The starting design was a 69-residue minibinder that lay with its fourth helix across the strands and loops of its target, an MqsR family toxin from a type II toxin-antitoxin system of Gammaproteobacteria.

Target sequence: MVNPDSSVEQTRDVPAYALERICELARNGKVIYGGRRVELDIQENFQMSQEEVCQCIASLDPSHFRHSKLYPGRPKWMDVYCRAWAVDGQTHDLYIKLMLGQNVMTVTLCSFHWQR

Starting binder sequence: QYTMYDALKEILSADMDSDLYQIWKAADKIPAEETLRRFDELIKKYGVDDEKVRQGREIVENYVAAQQD

Along that helix, the binder's Q55 and E58 met the target loop running from G101 to V104, while E58, E61 and N62 gathered around the target's K76. Farther along, the binder's Y63 rested against the target's I32 and G34. Outside the helix, the binder's E10 and D69 formed salt bridges with the target's K30 and K97, respectively.

Every structure and binding outcome here came from computation rather than experiment. Each variant made one substitution in the running best, which began as this design.

## N62D

The binder's N62 hydrogen-bonded to the target's K76 and lay against M99 and T108. With aspartate there, predicted affinity was higher than that of the starting design, and the variant became the running best.

D62 formed a salt bridge with K76 and stayed against M99. Elsewhere, the binder's E61 lost its own bridge to K76, and A65 picked up the target's P75. Aspartate is nearly the same shape as asparagine, so it probably supplied a complementary charge with little change in fit.

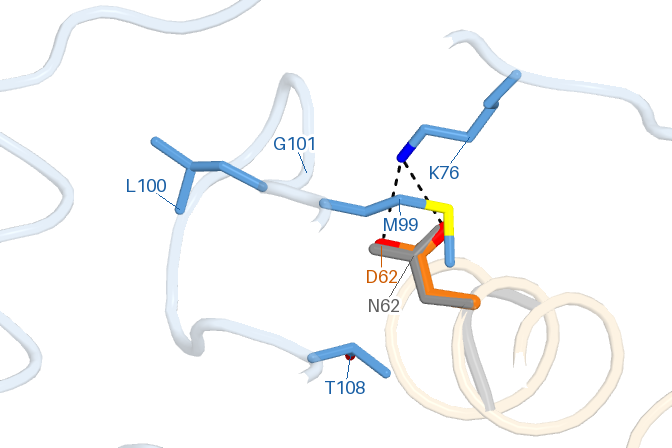
N62D near the target's K76, M99 and T108, with the old side chain gray, the new one orange and target residues blue. The close-ups each come from a single predicted structure, whose polar contacts are dashed; only those that persist from model to model count as bonds in the text.

## I59D

The binder's I59 only grazed the target's I32 and T106 in the running best. When aspartate was introduced, the computed verdict was severe impairment.

The variant could not be placed reliably on the target. Light as the isoleucine's contacts were, a carboxylate may have been costly to shelter from water on this largely nonpolar patch.

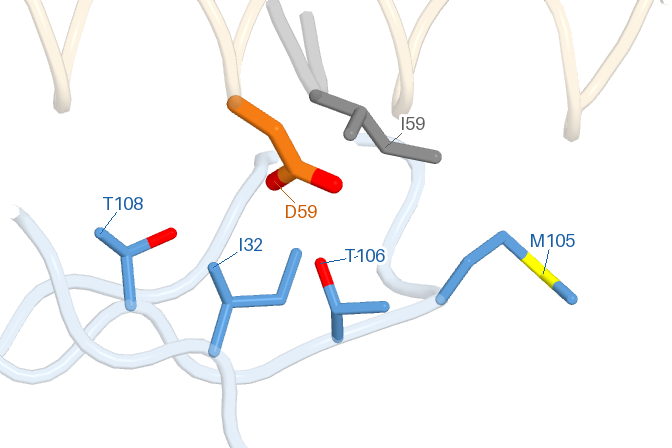
I59D, laid onto the earlier design's pose, with the target's I32, M105, T106 and T108.

## E58K

The binder's E58 made a salt bridge with the target's K76, lay along G101 to N103, and hydrogen-bonded to the backbone of Q102 and N103. Swapping it for lysine was predicted to make the binder a far looser partner.

No trustworthy binding arrangement emerged. Lysine would likely repel K76, and it cannot accept backbone hydrogen bonds as a carboxylate can.

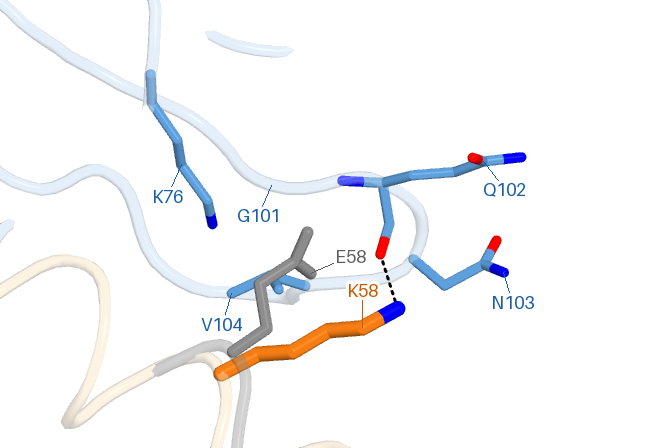
E58K beside the target's K76 and the loop from G101 to V104.

## Q55H

The binder's Q55 leaned on the target's N103. The histidine variant's modelled affinity was lower than that of the running best.

H55 kept that contact and added the target's M105. The binder's E58 gained a hydrogen bond to N103, while A65 lost P75. The rigid ring may have fitted this loop less comfortably than flexible glutamine.

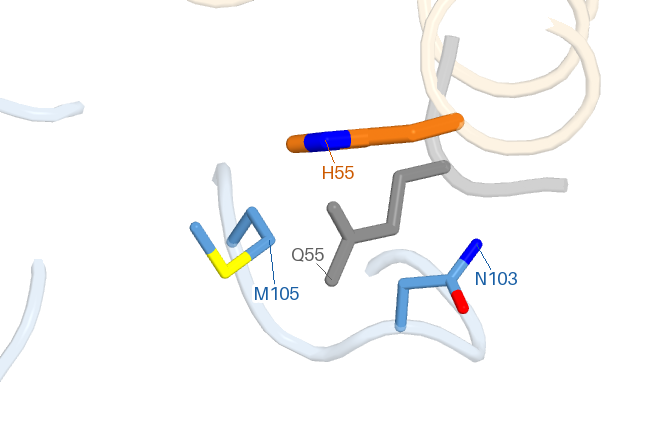
Q55H with the target's N103 and M105.

## Q55N

The same glutamine, resting on the target's N103, was next shortened to asparagine. The prediction for binding was impairment.

N55 hydrogen-bonded to N103 and touched M105, and the binder's A65 again lost P75. Both replacements thus added contacts yet fared worse. Glutamine's reach and flexibility may have mattered, though the contacts alone did not show why.

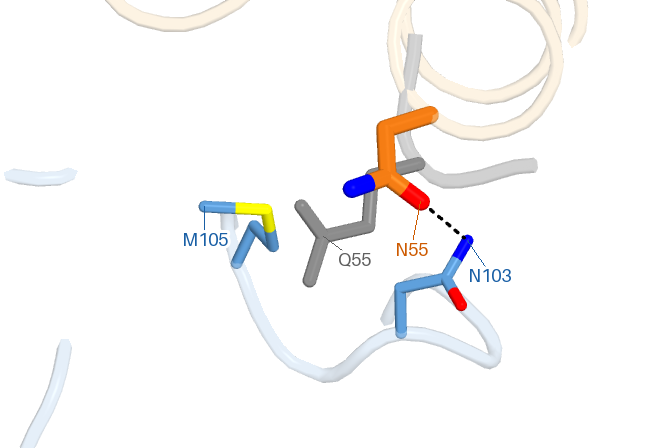
Q55N with the target's N103 and M105.

## E10S

In the binder's first helix, E10 formed a salt bridge with the target's K30. Serine there was expected to give the target a looser partner.

S10 made no lasting contact. The binder's D62 and Y63 gained the target's T108 and G35, respectively, while A65 lost P75. The likeliest cost was the missing charge pair, which short, neutral serine could not replace.

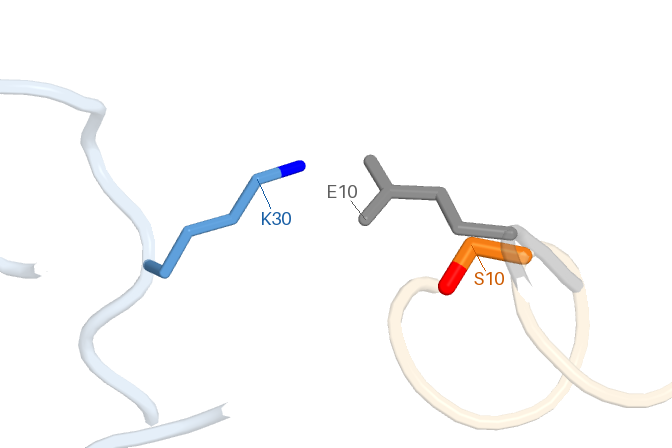
E10S with the target's K30.

## I11W

The binder's neighboring I11 had no persistent contact with the target. The tryptophan variant's predicted affinity was far below that of the running best.

Its position on the target was left uncertain. The large ring may have crowded the interface or disturbed the binder's own helices, but there were no dependable contacts to settle the question.

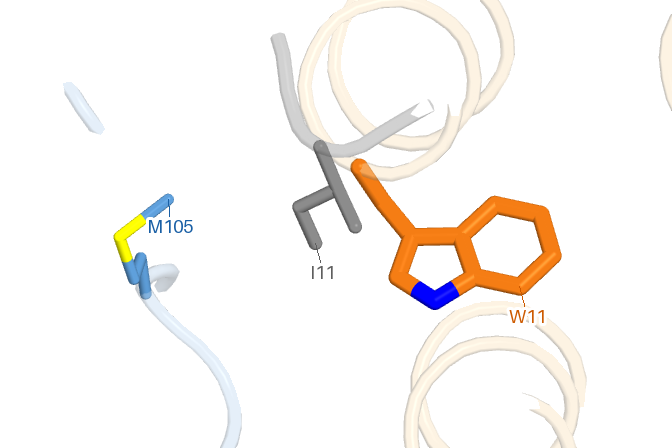
I11W near the target's M105.

## E58H

Histidine was substituted for the binder's E58, the residue linking the target's K76 to the backbone of Q102 and N103. The computed result was a large impairment.

As with lysine, no convincing complex was found. Histidine is mostly neutral, so repulsion alone could hardly explain both results. Losing the carboxylate, with its salt bridge and hydrogen bonds, was the more plausible shared cause.

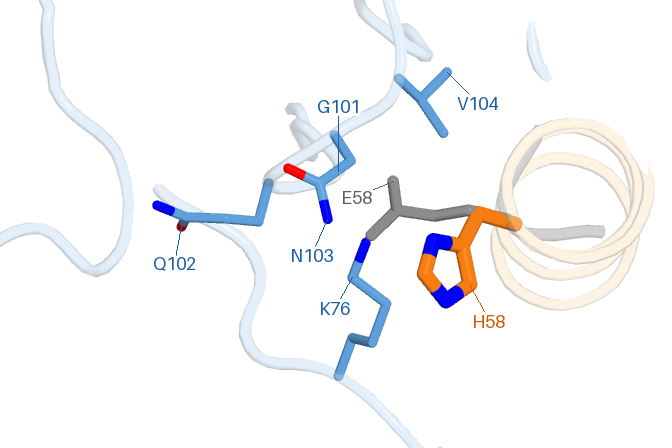
E58H beside the target's K76 and the loop from G101 to V104.

## S18P

S18, in the binder's second helix, did not engage the target. Proline there made a tighter predicted partner, and this variant, which retained N62D, became the running best.

P18 also stayed clear of the target, while the binder's D62 gained T108 and A65 lost P75. Proline can suit the first turn of a helix and may have steadied the backbone here, but the contacts offered no clear explanation.

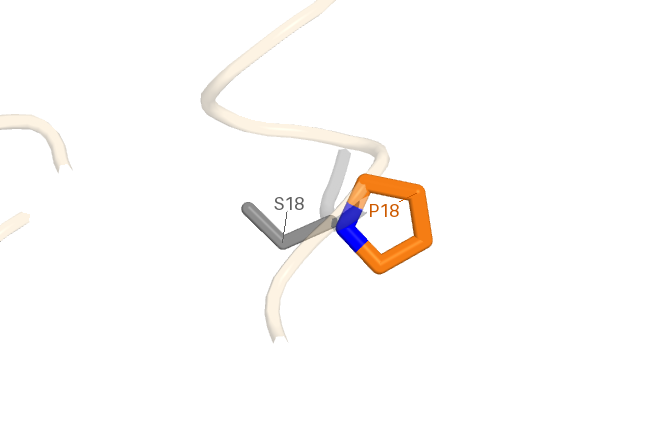
S18P, with the old binder laid onto the new pose and no target residue close enough to draw.

## W24Y

The binder's W24, also in the second helix, had no regular partner on the target. The tyrosine variant's computed affinity was about the same as that of the running best, which stayed in place.

Y24 made no regular contact either. One aromatic ring presumably served about as well as the other.

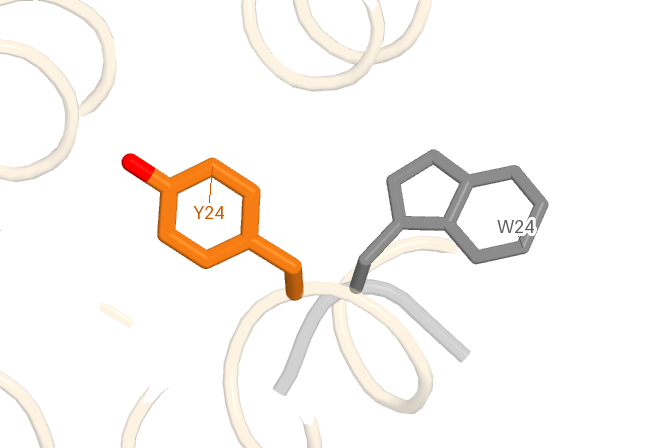
W24Y, with no target residue close enough to draw.

## D49S

The binder's D49 sat in a loop before the fourth helix, without sustained target contact. With serine introduced, the predicted verdict was improvement, and the substitution joined N62D and S18P in the running best.

S49 remained off the interface, but the binder's I11 now met the target's V104, and E61 lost a contact with P75. The altered loop may have shifted how the helices sat, an indirect effect at most.

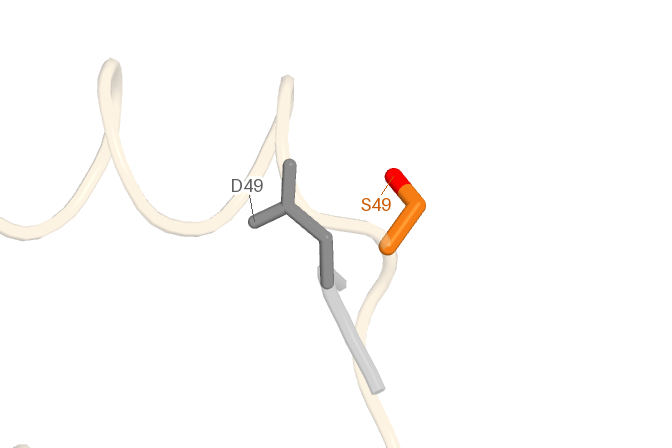
D49S, with the old binder laid onto the new pose and no target residue close enough to draw.

## W24Y with S49 present

The binder's W24, still without a regular target contact, was changed to tyrosine in the updated running best. The modelled binder was an essentially unchanged partner, and the tryptophan was kept.

This time Y24 brushed the target's E39, apparently too lightly to matter.

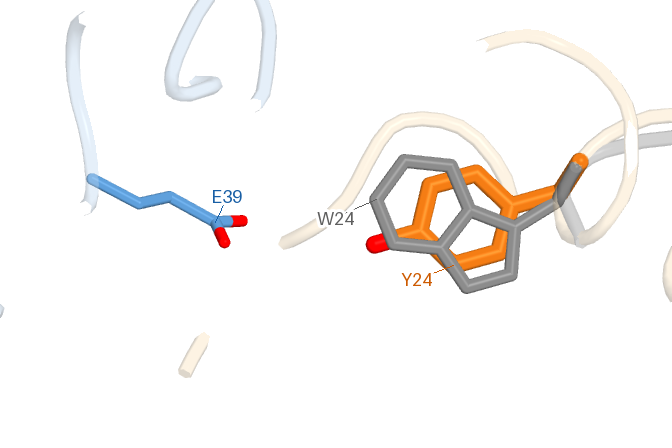
W24Y with the target's E39.

## K29S

K29 lay in a binder loop and made no consistent contact with the target. The serine variant's predicted affinity roughly matched that of the running best, so it was not carried forward.

S29 was likewise uninvolved, suggesting that this charge contributed little to the interface.

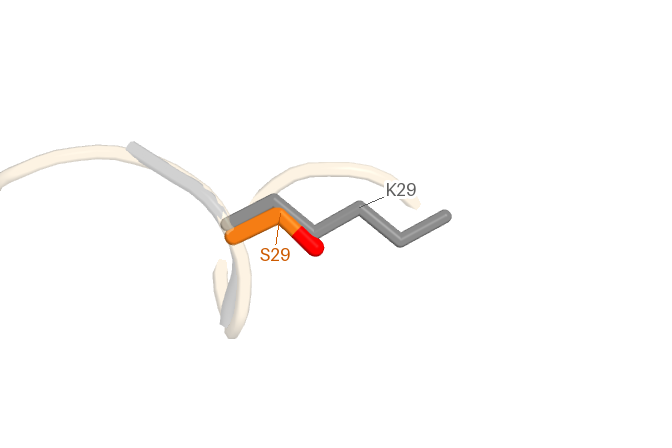
K29S, with no target residue close enough to draw.

## R54L

The binder's R54, in the fourth helix, just reached the target's N103. With leucine in its place, the computed verdict was impairment.

L54 lost that touch, and the binder's I11 and Y63 parted from the target's V104 and G35, respectively. The long, polar arginine may have helped seat the binder more than its faint contact implied.

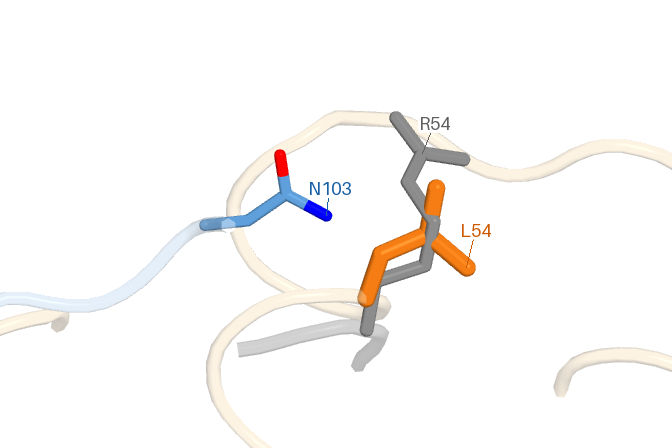
R54L with the target's N103.

## Y63M

The binder's Y63 spread across the target's I32, G34 and G35. Methionine there was predicted to make a much looser partner.

M63 retained only G34, and the binder's D62 lost T108. Glycines leave backbone exposed, offering a surface that a flat aromatic ring probably covered better than a slender, flexible chain.

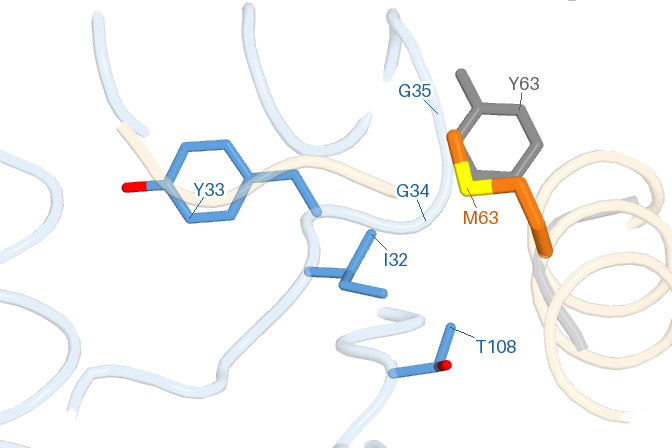
Y63M with the target's I32 to G35 and T108.

## D17S

D17, in the binder's second helix, did not hold any contact with the target. The serine variant's expected affinity was about level with that of the running best, and aspartate stayed.

S17 formed no stable contact either, consistent with a position that had little influence on the interface.

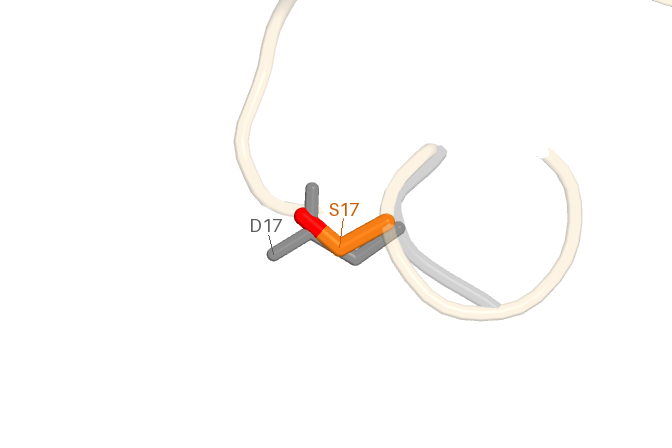
D17S, with no target residue close enough to draw.

## What this target wants

The best design overall carried N62D, S18P and D49S. Its predicted binding was far better than that of the start, and its interface was modelled with confidence.

Final binder sequence: QYTMYDALKEILSADMDPDLYQIWKAADKIPAEETLRRFDELIKKYGVSDEKVRQGREIVEDYVAAQQD

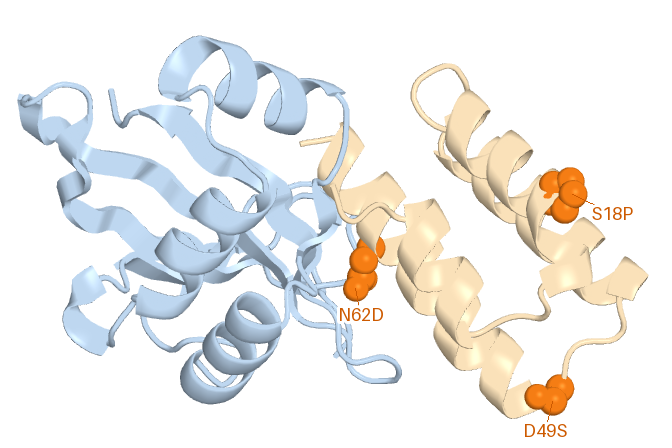
The final complex, with the target pale blue, the binder pale orange and the side chains that differ from the start as orange spheres.

The predictions favor acidic side chains facing the target's lysines: binder E58 and D62 at K76, and E10 at K30. E58 looks especially important, since it also holds the backbone of the target's Q102 to V104. The binder's D69 pairs with K97, though it was never varied.

Alongside these charges, the predictions favor shape: aromatic Y63 over the target's I32, G34 and G35, nonpolar I11 and I59 against V104, and long, polar Q55 and R54 near N103. Away from the interface, they prefer P18 and S49, for less certain reasons, and tolerate the substitutions tried at binder positions 17, 24 and 29.

They argue most strongly against removing the carboxylate at binder position 58, putting one at 59, enlarging 11 to tryptophan or trading the ring at 63 for methionine. Neutral serine at 10, leucine at 54, and histidine or asparagine at 55 are also disfavored, even where the substitution adds contacts.